# Mutating a minibinder against a DHHA1 domain-containing protein

The target was a DHHA1 domain-containing protein from Thermoplasmatales.

Target sequence: MLSSIIDGNGKMGKNSVPVAYFLGFENLKQEMETNWKLFKTKIIDYTYRSLGEMFSTPHISYFYAPESEMAGAISGILMLYLADQTKPVIGFSVGKDETKVSSRGTRKLVSRGLNLSLVMRDASAAVGGSGGGHDIAAGAVIPKGKEIQFLETAEKIIETQIGKVQAKAR

Starting binder: DEAEEIAREAYKKNVKFLYEDDGLEVPEDSFDDVLEEVREDLSYLPPMTPEVEKLTIKILVFVIVLRKALELARNQ

Predicted structure:
Amino acid sequence: MLSSIIDGNGKMGKNSVPVAYFLGFENLKQEMETNWKLFKTKIIDYTYRSLGEMFSTPHISYFYAPESEMAGAISGILMLYLADQTKPVIGFSVGKDETKVSSRGTRKLVSRGLNLSLVMRDASAAVGGSGGGHDIAAGAVIPKGKEIQFLETAEKIIETQIGKVQAKAR
Amino acid sequence: DEAEEIAREAYKKNVKFLYEDDGLEVPEDSFDDVLEEVREDLSYLPPMTPEVEKLTIKILVFVIVLRKALELARNQ
């Protein structure tokens, strides 16, 4: 369960899509099939709202997503086209009792030492949640209201992973 | 046309990231289908400034390519 809480599905052979980009997208498939035009309209609107409220730390770009099911897609759009490419994107979807966390990076960041599965696992555990995934894309679930504390821990971990002196922790 | 150029650039970036880095084969006429759908969507959306249209095209390309990639993975 821990390895699959938010990451969707594990790696599949040659016939699978890149798991890193599809982390969390499996839940979107039903919405895509039910009303594709509505889905496209919603993702456009939500991406614009997220972009207007995007925030930064030294090593993280973050935003708040309107719906948890779309946080992964929004994170991917932001990471690929809009956000500062030198740092990962983290999206928070604040629910009733918990906040779902989405994170996305790039192959370049991973080659510098970024591993988002470790960031999500350890930063979520520090606030009483759980998380994991892959090096380029990962997720977590944390108690509502712990987003800033989560970010403080995540910032320290990411700085260690991609800081120029300690890249790859060797 | 400018919309086609924006869509083509966004499509290439998505295909490289989603398909080629993990060894997936690129669908043969996928861009033409993506462009056709983007143009149809733009015809239904309210008037936009050039800057908003550029971003909207990128968002549409992303989700259309994502849907195609998910369908391809199930069929392969």

Every structure and binding outcome here comes from computation rather than experiment.

## Round 1: E37->R + L70->E

The binder's E37 hydrogen-bonded to the target's W36 and formed a salt bridge with K40, while its L70 rested on target F22. Per the model, the pair probably lowered affinity sharply. E70 paired with target K29, but R37 found no stable partner, perhaps because a positive charge suits the neighborhood of K40 poorly.

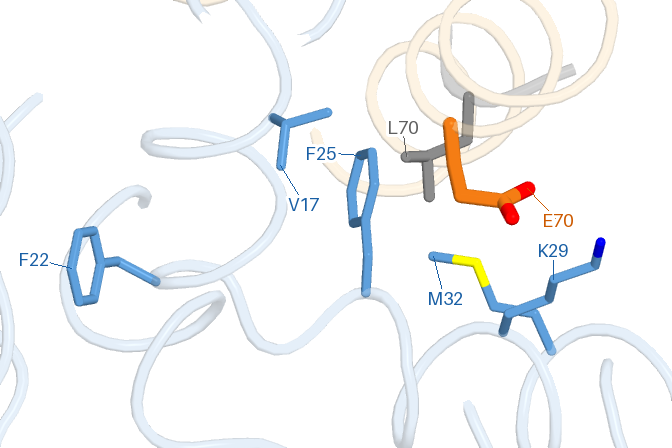
L70->E near target F22, F25 and K29, with the old side chain gray, the new one orange and target residues blue. Here and below, any dashes link polar atoms that lie close in one sampled model; the text goes by what most predictions agree on, which may be fewer bonds.

## Round 2: E37->M + D41->Y

Both acids, on the binder's second helix, formed salt bridges with the target's K40. Taken together, the mutations appeared to strongly disfavor binding. The model could not place the binder reliably, so the new contacts are unknown. Removing both of the lysine's charge partners is a plausible cause.

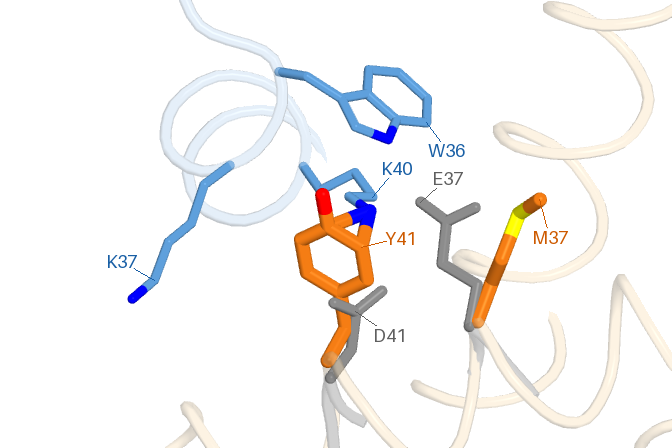
E37->M + D41->Y beside target W36, K37 and K40.

## Round 3: N14->T + L72->Y

The binder's N14, on the first helix, hydrogen-bonded to target Y81, while its L72 had no consistent target contact. Bearing these substitutions, the binder was predicted to bind more strongly, and it became the baseline.

T14 only grazed target L80 and Y81, and Y72 made no lasting contact. However, the binder shifted, bringing its F17 against target G76 and M79 while losing some packing on Y81. That reseating may explain the gain, though neither mutation can be credited alone.

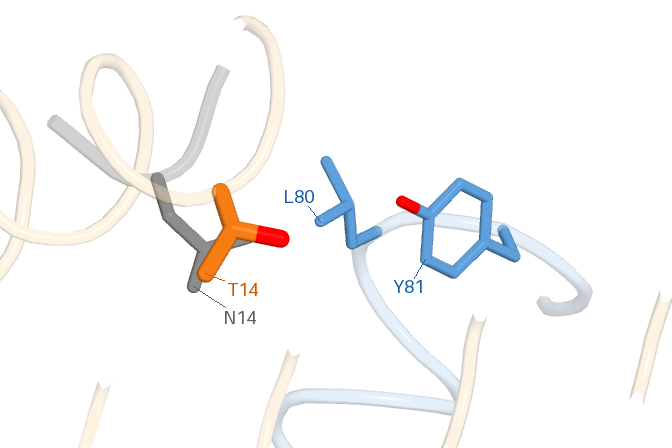
N14->T next to target L80 and Y81.

## Round 4: F62->L + R67->Y

On the binder's third helix, F62 covered target G76, I77 and L80, and R67 lay against target M32 and W36. The model suggested a steep fall in affinity. Y67 kept the arginine's partners, but L62 reached only target I77 and Y81, and the binder's F17 slipped off G76 and M79. Leucine may be too small to replace the ring over the shallow spot that glycine leaves.

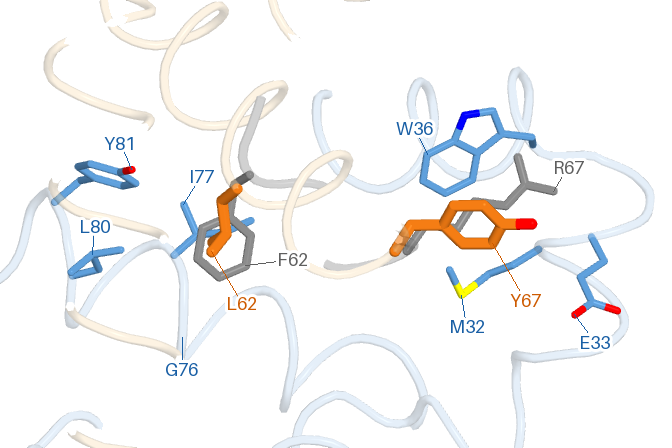
F62->L + R67->Y among target M32, W36, G76, I77 and L80.

## Round 5: D21->Y + R67->E

The binder's D21 touched target T106 and I136 and hydrogen-bonded to the backbone of R107; its R67 leaned on target M32 and W36. This combination appeared to work heavily against binding. Y21 retained only I136 and E67 only W36. The binder moved and its third helix shed other hydrophobic contacts, so both sites may have contributed.

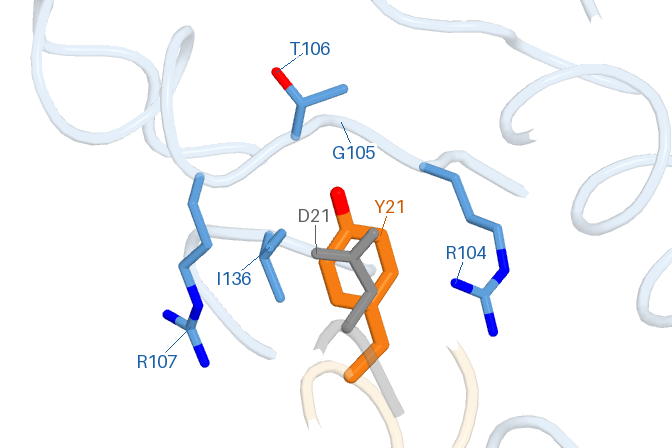
D21->Y near target T106, R107 and I136.

## Round 6: E37->K + L66->E

The binder's E37 engaged target W36 and K40, and its L66 sat on target M32. With both replaced, it was expected to bind far less strongly. K37 had no regular partner, E66 just brushed target A73 and R104, and the shifted binder lost its hydrogen bond to R107. A reversed charge and an acid in a greasy patch were both likely liabilities.

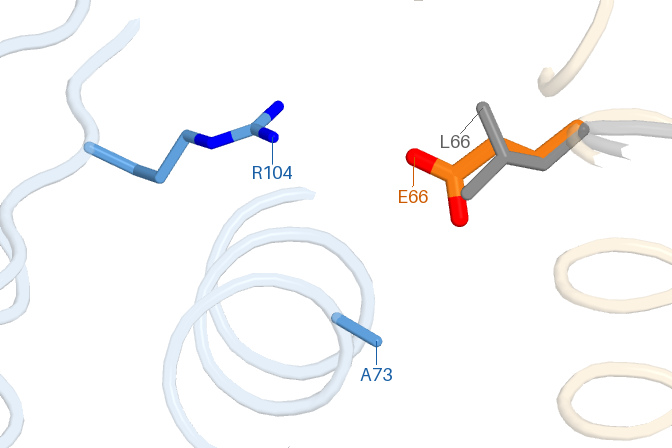
L66->E near target A73 and R104, with the old binder overlaid on the new pose.

## Round 7: Y44->W + F62->M

The binder's Y44 skimmed target K37, while its F62 spanned target G76, I77 and L80. In the model, these mutations probably reduced affinity. W44 settled against K37, but M62 lost L80, and the binder's F17 lost target M79. A flexible methionine seems to cover this surface less well than a flat ring.

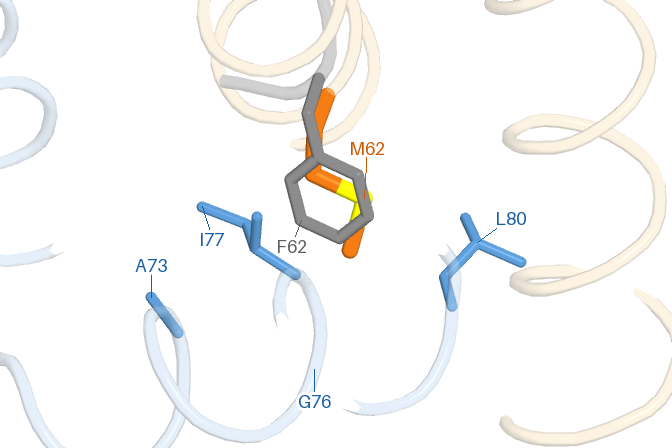
F62->M facing target G76, I77 and L80.

## Round 8: T56->G + R67->E

The binder's T56 touched target I44 and hydrogen-bonded to Y48, and its R67 contacted target M32 and W36. Together, the changes appeared to disfavor binding. G56 hardly reached either partner, and glycine also tends to destabilize helices. E67 gained a salt bridge with target K29, which apparently could not offset lost packing on M32, W36 and F39 as the binder shifted.

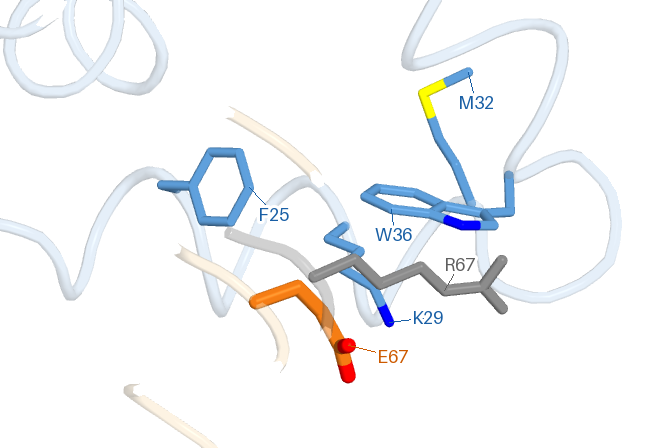
R67->E among target K29, M32 and W36.

## Round 9: K13->E + D21->Y

The binder's K13 lay along target L80, and its D21 met target T106, I136 and the R107 backbone. The resulting binder was predicted to hold the target less tightly. E13 made only glancing contact with target L80 and Y81. Y21 reached target I136 and A137 but again gave up T106 and the hydrogen bond, suggesting that this site prefers a compact polar group.

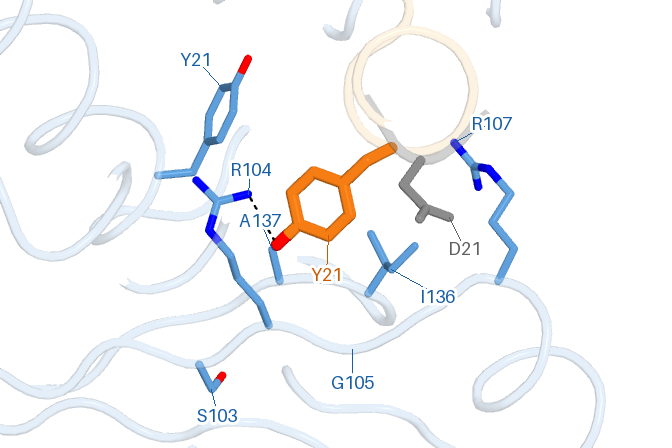
D21->Y beside target R107, I136 and A137.

## Round 10: E20->R + R67->N

The binder's E20 was only just in touch with target R107, while its R67 rested on target M32 and W36. Modelled affinity dropped. R20 remained marginal. N67 hydrogen-bonded to target K29 and kept W36 but left M32, and the third helix lost other packing. Arginine may help seat this helix, since the binder shifted whenever it was replaced.

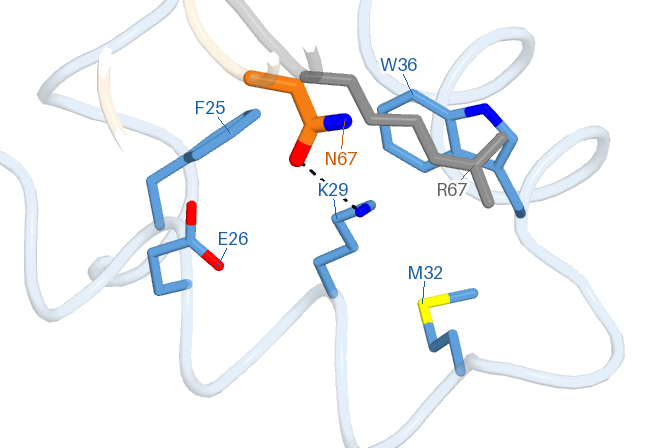
N67 from the R67->N mutation, near target K29, M32 and W36.

## Round 11: E37->Q + I59->A

The binder's E37 bonded to target W36 and K40, and its I59 nestled among target I43, I44, T47, Y48 and I77. The pair appeared to be very unfavorable for binding. The binder took a different pose, with Q37 hydrogen-bonded to target Y81 and A59 against L78. Shrinking a central hydrophobic residue while removing a salt bridge probably left too little to hold the original arrangement.

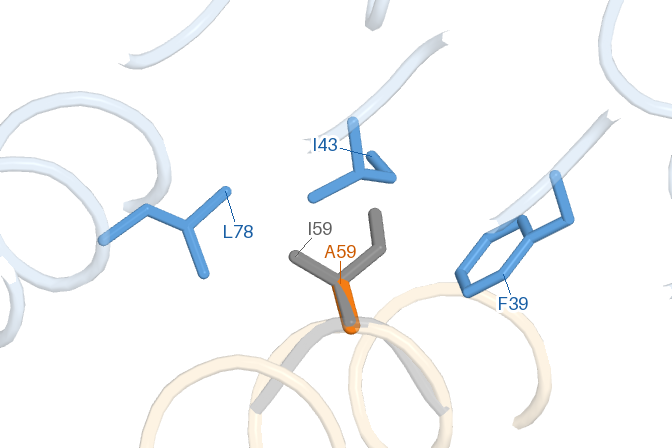
I59->A with target F39, I43 and L78, the old binder overlaid on the new pose.

## Round 12: L60->R + I64->L

The binder's L60 lay against target K40 and I44, and its I64 against target W36. Carrying both mutations, it was predicted to bind much more weakly. L64 preserved the W36 contact and R60 still touched I44, but the arginine put a positive charge beside K40. Repulsion is a likely explanation, along with the binder's T56 and I59 losing some packing.

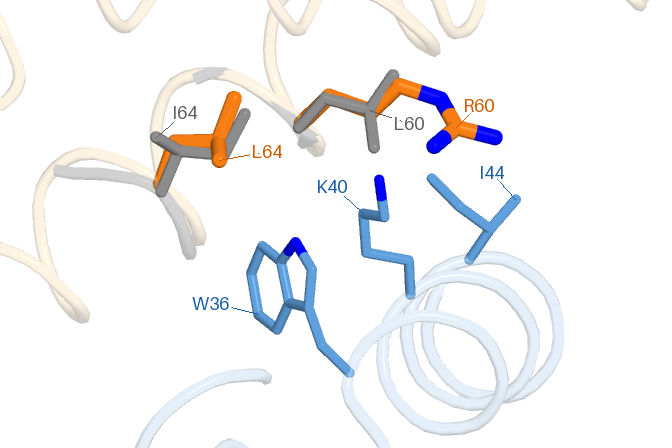
L60->R + I64->L near target W36, K40 and I44.

## Round 13: L66->Y + R74->Y

The binder's L66 contacted target M32, while its R74 sat close to the like-charged target K29. According to the model, affinity probably declined. Y66 traded M32 for target F25 and L28, Y74 leaned on K29, and the binder's I59 lost target I43. These contacts offer no clear explanation, especially as a charge repulsion disappeared.

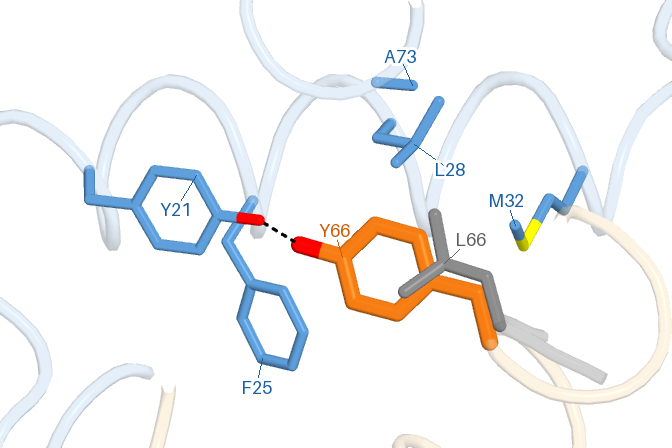
L66->Y among target F25, L28 and M32.

## Round 14: D22->L + K58->N

The binder's D22 formed a salt bridge with target R104, and its K58 rested on target Y81. In combination, the mutations appeared to weaken binding greatly. N58 stayed on Y81, while L22 met target Y21, F22 and F25. The salt bridge vanished, as did binder F17's contact with R104 and binder D21's with T106 and R107. D22 may therefore help position this end of the first helix.

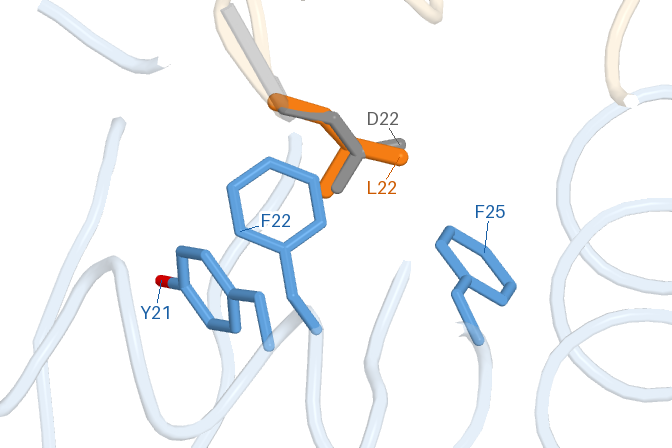
D22->L near target Y21, F22 and F25, with the old binder overlaid on the new pose.

## Round 15: D21->N + K58->H

The binder's D21 contacted target T106, I136 and the R107 backbone, and its K58 touched target Y81. With these substitutions, it was predicted to bind more tightly, and it became the baseline.

N21 lost I136 but, unlike tyrosine, kept T106 and the hydrogen bond. H58 stayed on Y81, which also gained packing from the binder's K13 and a hydrogen bond from its T14. Fuller engagement of Y81 may account for the improvement, though the mutations were not tested separately.

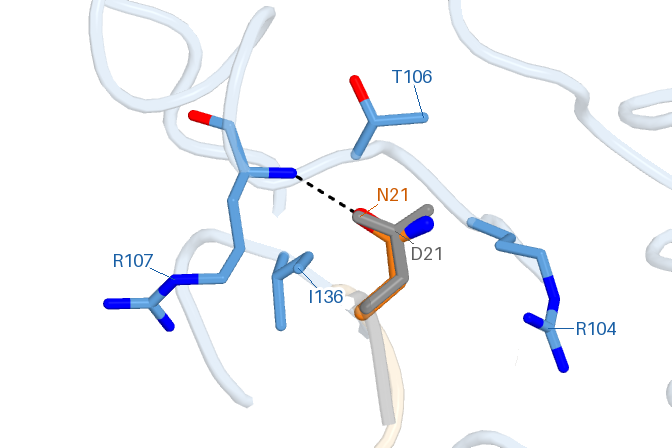
D21->N beside target T106, R107 and I136.

## Round 16: F62->D + R74->A

The binder's F62 now covered target G76, I77, L80 and Y81, and its R74 paired with target E33 while remaining near K29. Computed affinity fell steeply. D62 retained only I77, A74 had no stable contact, and the first helix lost contacts with G76 and Y81. A small acid probably suits this hydrophobic surface poorly, and the lost salt bridge may have added to the cost.

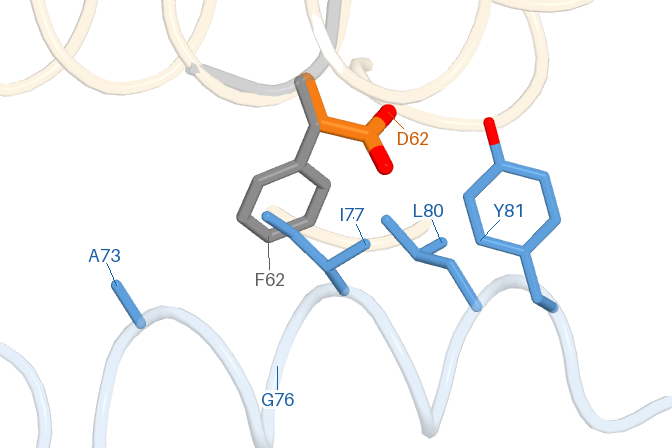
F62->D facing target G76, I77, L80 and Y81.

## What this target wants from a binder

The best design carried N14->T + L72->Y and D21->N + K58->H. It was predicted to bind far better than the starting binder, with a confidently modelled interface.

Final binder: DEAEEIAREAYKKTVKFLYENDGLEVPEDSFDDVLEEVREDLSYLPPMTPEVEKLTIHILVFVIVLRKALEYARNQ

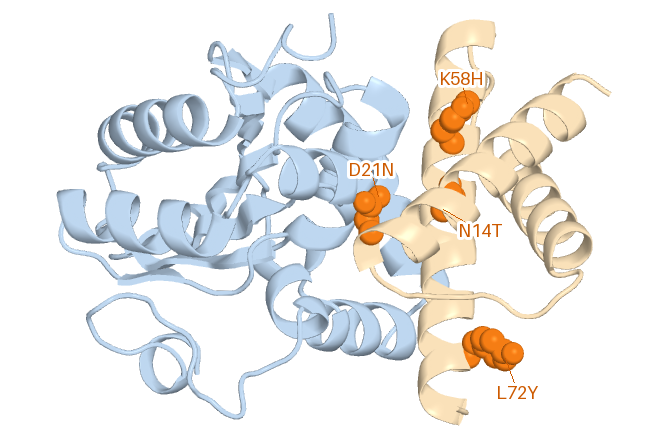
The final complex, with the target pale blue, the binder pale orange and side chains that differ from the start as orange spheres.

The predictions favor a largely hydrophobic third helix in the binder: I59 among target I43, I44 and I77, an aromatic F62 over G76 and L80, and L60, V63 and L66 against the neighboring nonpolar surface. The binder's T56 supplies a hydrogen bond to target Y48, and its long R67 lies across target M32 and W36.

Around that core, they favor acids at binder positions 37 and 41 for target K40, and at 22 for target R104. Binder position 21 seems to suit a small polar residue that can bond to the target's R107 backbone. The binder's K13, T14 and H58 surround target Y81, while its F17 covers target G76 and M79.

The predictions argue against positive charge near target K40, acids at binder positions 62 and 66, smaller side chains at 56, 59 and 62, and tyrosine at 21. Because mutations always came in pairs, these preferences are inferences, best supported where several substitutions at one position pointed the same way.